Engineer: A tyrosine on one strand of the target meets several side chains of our nanobody. The target is the outer-membrane lipoprotein LolB from Candidatus Erwinia haradaeae.

Target sequence: MMLAVYRFIVQFVFFSSSLLTACSQYPAQNPIDRQKITSLWPIHEKLVQQITHYQTHGTLSGFSGHHKIFIRFYWQQTSPYHYKLIFINPLGATELQLIQEGAIVQIMTQKAKYVISEKHAEQVIYKLTGMHISLENFRQWIMGLPGNSTDFKLYEQHLLRRVYFNDVSKRLYIVYLAYKKEFGLPLMPTRIEVHQDKKYIQLKID

Starting nanobody: QVQLQESGGGLVQPGGSLRLSCAASGTDSDLLLAGWYRQAPGKERELVASIFGGDHTSYAESVEGRFTISRDNVKNTLYLQMNSLKPEDTAMYYCRDILTDSWGQGTQVTVSS

The predicted pose of the binder on its target:
Amino acid sequence: MMLAVYRFIVQFVFFSSSLLTACSQYPAQNPIDRQKITSLWPIHEKLVQQITHYQTHGTLSGFSGHHKIFIRFYWQQTSPYHYKLIFINPLGATELQLIQEGAIVQIMTQKAKYVISEKHAEQVIYKLTGMHISLENFRQWIMGLPGNSTDFKLYEQHLLRRVYFNDVSKRLYIVYLAYKKEFGLPLMPTRIEVHQDKKYIQLKID
Amino acid sequence: QVQLQESGGGLVQPGGSLRLSCAASGTDSDLLLAGWYRQAPGKERELVASIFGGDHTSYAESVEGRFTISRDNVKNTLYLQMNSLKPEDTAMYYCRDILTDSWGQGTQVTVSS
Repeated sequence: MMLAVYRFIVQFVFFSSSLLTACSQYPAQNPIDRQKITSLWPIHEKLVQQITHYQTHGTLSGFSGHHKIFIRFYWQQTSPYHYKLIFINPLGATELQLIQEGAIVQIMTQKAKYVISEKHAEQVIYKLTGMHISLENFRQWIMGLPGNSTDFKLYEQHLLRRVYFNDVSKRLYIVYLAYKKEFGLPLMPTRIEVHQDKKYIQLKID
Repeated sequence: QVQLQESGGGLVQPGGSLRLSCAASGTDSDLLLAGWYRQAPGKERELVASIFGGDHTSYAESVEGRFTISRDNVKNTLYLQMNSLKPEDTAMYYCRDILTDSWGQGTQVTVSS
């Protein structure tokens, strides 16, 4: 799992040199330079936090008891406080929007819009996914940020690998499985697992 | 995963009243976001009223002021109180759990002129 992200980087270096080992070809493997290697995480985190406009889409999948979960989602963000999360149930053709506009949260269907609480938004996500996910958690997680958690692990001091939420149970944690580079953005997650109690769902970002 | 059963339809004179009920059962049978729809012969099915959380309601213009949607959270039942009924309210009325996209079988409302 941790090696998947580094296999991309190592594979690129391997194509350039064909016979080099991953450790000896890693840019920071000079013994003297290794003593001065600093974490890239603070730089990466700051770059991601500066993103205002961000769009992505993908699929939430997994199991809640004996039921399969399969939901398409679309994310539109113009600032960290102005965004919408659109859920589409492909089997039922339902479109549902959860909208954050500063301090105001709304749910919108084709014909109706309601001002709701952040707790209500979490209840909607729970009903759809079987997981207790707030809108703010979802925003942080899809961007590869730990949110309010200070208990997290990194791939090579650079990118989130796991994030733990220290609550009553400590049973909520996030696993980052893959990242992708797109023009104009830092590395962003493409495969995420949300684990809660003894169940999990996978987010696959297209 | 939620199963819905409507009742309360029937034949009524213009100006009359009816109360529709929708009982929800099964896994995840809460009606957190739900609504009543109707379909008249030859027309598309339309949203009549919806409710979120038991007190956030919305109505189609054609029924506002005459119809009232409500929910009994304990009984897990959705209601539509229809007053001042008009012949144009004649339709098959359907209950829907909007979050799970689950539909009831429908109950006929006929307002005879």

How do they fit together?

Analyst: All structures and binding effects here are computed predictions rather than measurements. Numbering is sequential along each chain, with no antibody scheme. That tyrosine is Y114, and binder residues L33, S50, F52, H56 and S58 surround it. The binder's L32, F52 and L99 cover V124 on a target helix, while its D97 forms a salt bridge with target K127.

Engineer: Does H to V at position 56 leave the target bound more firmly?

Analyst: No, less firmly in the prediction, so the parent sequence, our best so far, stays. In CDR2, H56 rests against target Y114 and hydrogen-bonds to the V115 backbone. The variant has no reliable pose, but branched valine may fit this spot poorly.

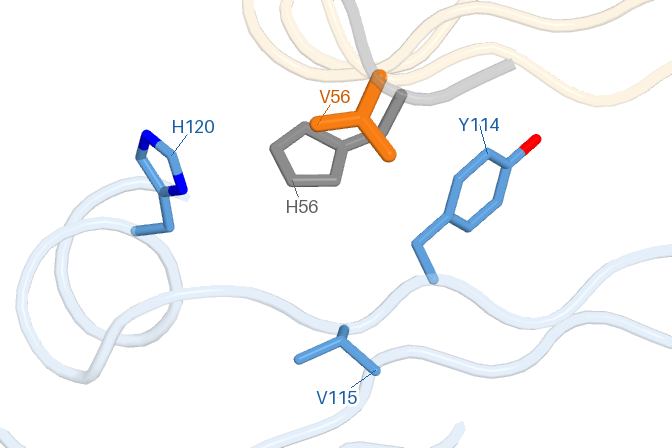
H to V at position 56, with the old side chain gray, the new one orange, and target Y114, V115 and H120 blue. Throughout, dashed lines are the polar contacts of just the one model drawn; the discussion ignores those that don't recur across predictions.

Engineer: Suppose L to Y at position 32 is introduced. What happens to binding?

Analyst: It is expected to weaken, so leucine stays. This CDR1 residue lies against target Q123 and V124. Tyrosine cannot be placed with confidence; its ring may be too bulky beside the helix.

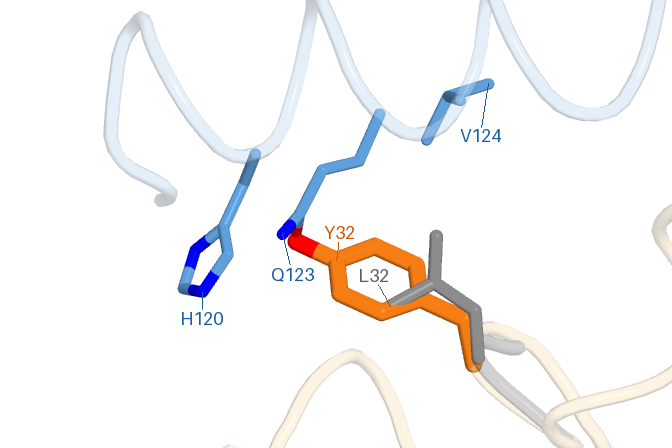
L to Y at position 32, beside target H120, Q123 and V124.

Engineer: How do F to L at position 52 and D to N at position 101 alter recognition?

Analyst: Predicted recognition worsens, and neither is kept. Binder F52 contacts target I107, Y114, I116, H120 and V124, while D101 in CDR3 hydrogen-bonds to target T94. The new pose is uncertain. Leucine may underfill that largely hydrophobic patch, though this step cannot separate the substitutions.

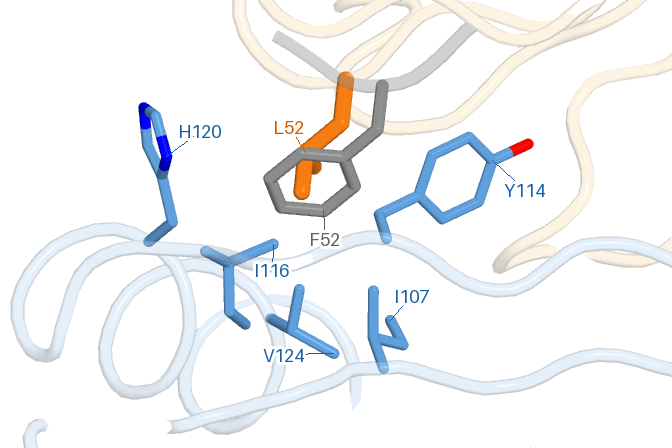
F to L at position 52, among target I107, Y114, I116, H120 and V124.

Engineer: Should I prioritize S to E at position 29 with D to V at position 55?

Analyst: Yes, predicted binding rises, and this becomes the parent sequence. Neither position, in CDR1 and CDR2 respectively, touches the target steadily before or after, and binder D101 loses its bond to target T94. The contacts do not explain the gain.

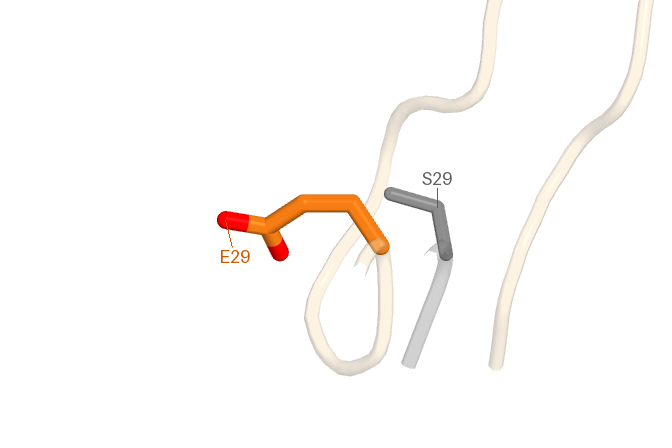
S to E at position 29, with no target residue close enough to draw.

Engineer: Would D to I at position 28 with L to I at position 99 make binding worse or better?

Analyst: Neither, as modelled, so the parent sequence stays. Position 28 loses a faint contact with target K127. In CDR3, I99 keeps leucine's contacts with target L96, V124 and K127 and adds L128, while binder D101 regains target T94. That patch seems to accept either aliphatic side chain.

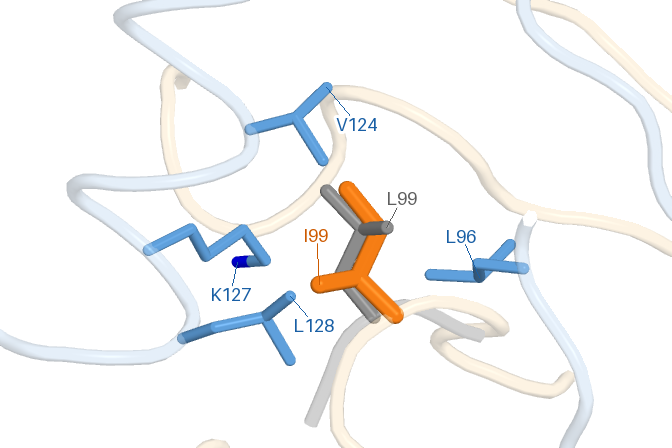
L to I at position 99, near target L96, V124, K127 and L128.

Engineer: I'm curious whether L to R at position 32 with F to Y at position 52 holds the target more firmly.

Analyst: No, far less firmly by prediction, and both are dropped. The original residues share target V124, and no dependable pose emerges for their replacements. Adding a charge and a hydroxyl to hydrophobic packing may be costly, though either could dominate.

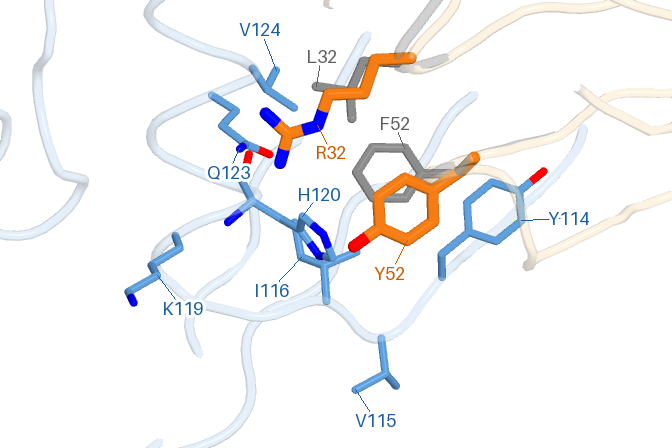
L to R at position 32 and F to Y at position 52, near target Y114, I116, H120, Q123 and V124.

Engineer: Suppose the next step introduces D to W at position 30 and T to M at position 57. What happens?

Analyst: Predicted binding weakens greatly, so neither carries forward. Binder D30 makes a backbone hydrogen bond with target K127, and T57 grazes target Y114. The larger side chains might disturb their loops, but their placement is unresolved.

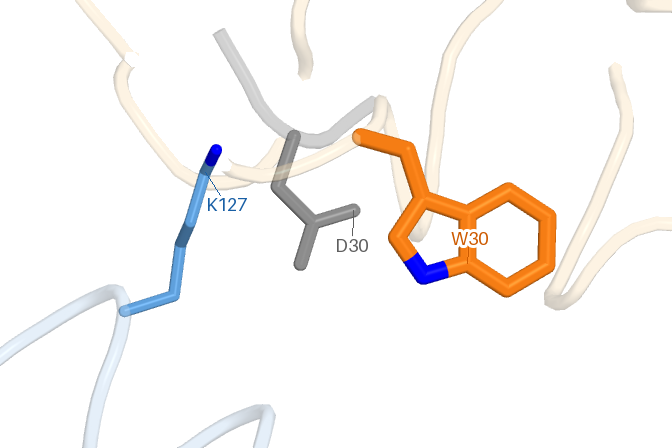
D to W at position 30, beside target K127.

Engineer: How does recognition change with F to I at position 52 and L to I at position 99?

Analyst: It worsens sharply in the prediction, and the parent sequence stands. F52 and L99 both cover hydrophobic target surface, while the variant has no trustworthy pose. Since I99 is tolerated in another pairing, I suspect the loss of the ring spanning target Y114 and V124.

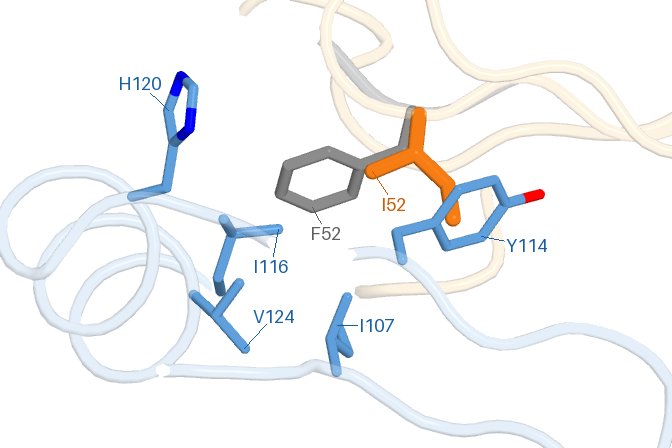
F to I at position 52, among target I107, Y114, I116, H120 and V124.

Engineer: Should H to G at position 56 be a priority?

Analyst: Yes, computed binding rises, and glycine joins the parent sequence. It only brushes target Y114, where histidine packs. However, binder S50 gains a backbone hydrogen bond with Y114, and V55 now rests on target Y114 and I116. Glycine may let CDR2 settle closer in a way that valine at 56 cannot.

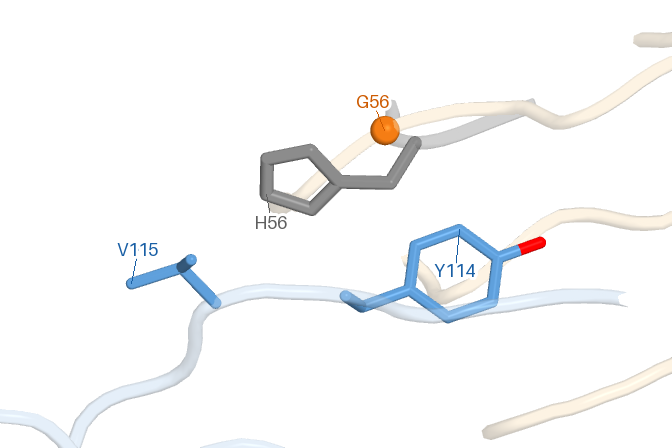
H to G at position 56, beside target Y114 and V115.

Engineer: Hypothetically, is E to D at position 29 with D to H at position 101 worse or better?

Analyst: Neither, by prediction, so they are not kept. Position 29 loses a marginal contact with target K127. Binder D101, bonded to target T94 again in this parent sequence, gives way to a histidine that packs against and hydrogen-bonds to target E95. Binder R96 and L99 lose target T94 and L96 respectively, so gains and losses may cancel.

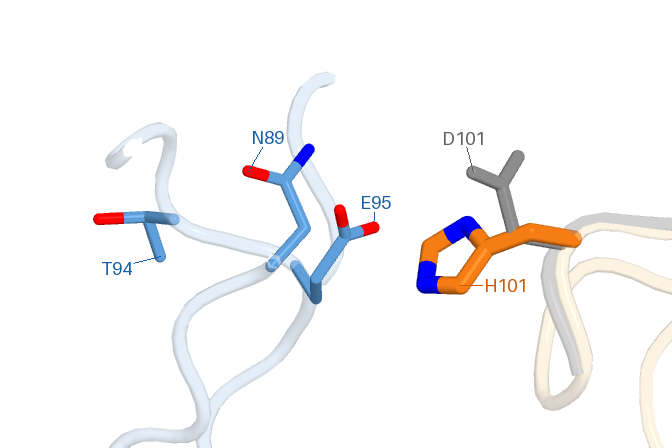
D to H at position 101, near target N89, T94 and E95.

Engineer: Does L to H at position 32 give a firmer hold?

Analyst: No, the predicted hold is far weaker, and L32 remains. Leucine sits on target Q123 and V124, whereas histidine's contacts are uncertain. Together with the tyrosine and arginine variants, this suggests that the helix prefers a nonpolar, aliphatic partner.

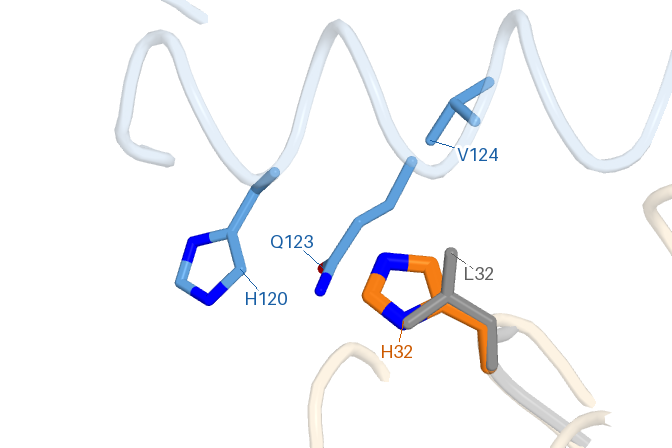
L to H at position 32, beside target H120, Q123 and V124.

Engineer: Suppose we introduce S to Q at position 58 and L to S at position 99. What follows?

Analyst: Binding is expected to fall steeply, so both are set aside. Binder S58 skims target K111, A112 and Y114, while L99 covers target L96, V124 and K127. Small, polar serine could leave that patch bare, but two substitutions and an unreliable pose leave the cause open.

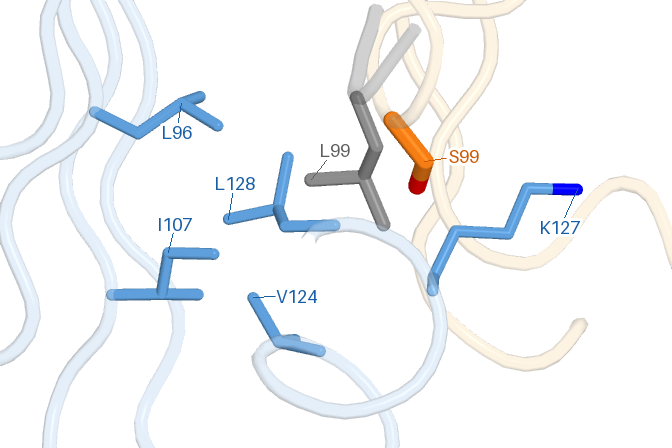
L to S at position 99, near target L96, I107, V124, K127 and L128.

Engineer: How does T to V at position 57 alter recognition?

Analyst: Modelled recognition is about unchanged, and threonine stays. Both residues only graze target Y114, so the hydroxyl appears to contribute little.

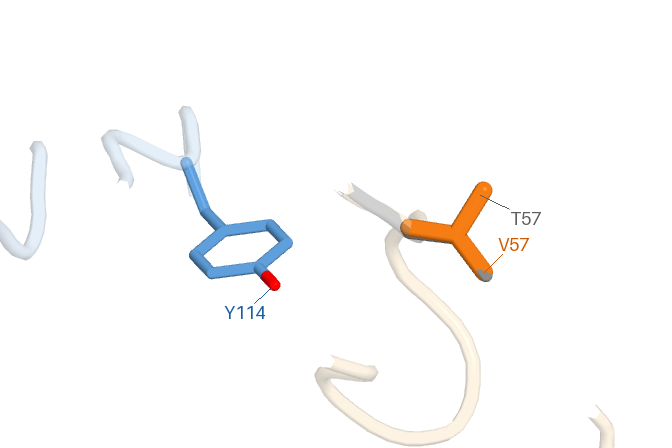
T to V at position 57, beside target Y114.

Engineer: Should I prioritize G to S at position 53 with S to N at position 58?

Analyst: Yes, predicted binding rises, and both enter the parent sequence. Position 53 loses a slight contact with target H120. Where S58 makes only glancing contacts, N58 hydrogen-bonds to the target's K111 backbone and packs against A112. The amide's longer reach plausibly helps, although this step does not isolate it.

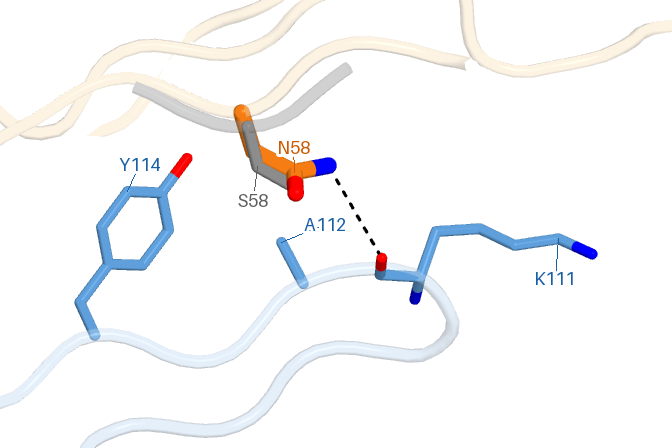
S to N at position 58, near target K111, A112 and Y114.

Engineer: Would D to N at position 101 alone make binding worse or better?

Analyst: Neither, in the prediction, so D101 stays. Asparagine loses the hydrogen bond to target T94 and finds no steady replacement, suggesting that this bond is dispensable. That also points toward F52 as the costly loss in the earlier step containing N101.

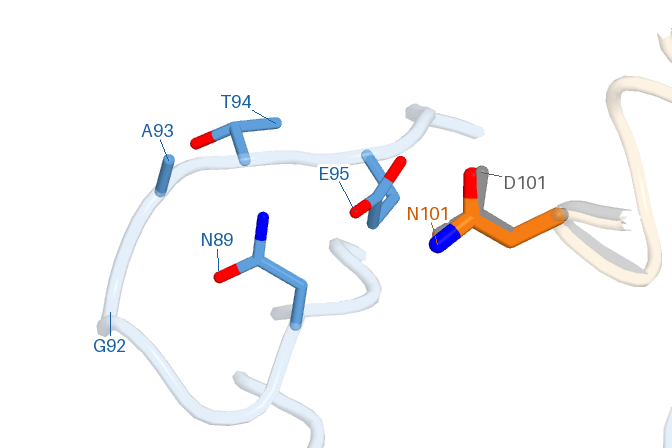
D to N at position 101, near target N89, G92, T94 and E95.

Engineer: Which design comes out best overall?

Analyst: The one carrying E29, S53, V55, G56 and N58. It is predicted to bind far better than the start, with moderate confidence in its modelled interface.

Final sequence: QVQLQESGGGLVQPGGSLRLSCAASGTDEDLLLAGWYRQAPGKERELVASIFSGVGTNYAESVEGRFTISRDNVKNTLYLQMNSLKPEDTAMYYCRDILTDSWGQGTQVTVSS

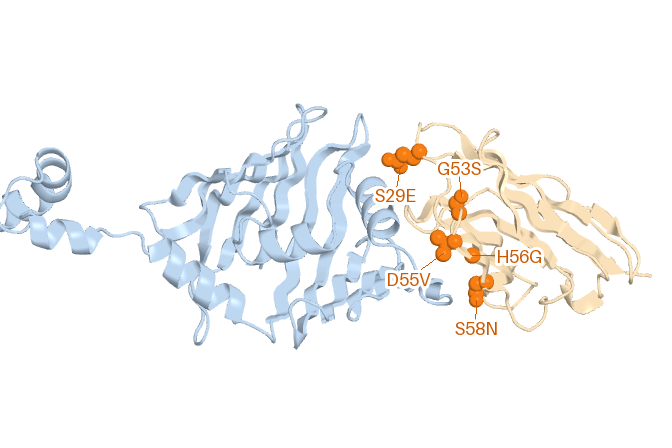
The final complex, with the target pale blue, the binder pale orange, and side chains that differ from the start as orange spheres.

Engineer: What does this target want from a binder?

Analyst: The predictions favor a hydrophobic center: phenylalanine at 52 spanning target Y114 and V124, leucine at 32 against the helix, and leucine or perhaps isoleucine at 99. Around it, binder S50 hydrogen-bonds to target Y114, and D30 and D97 engage target K127, though none is tested alone. In CDR2 they favor glycine at 56, with valine at 55 and asparagine at 58 each supported as part of a pair. Positions 57 and 101 tolerate conservative substitutions. The predictions argue against polar rings at 32 and valine at 56. From paired substitutions only, they also discourage replacing F52, a charge at 32, serine at 99, and bulky residues at 30 and 57.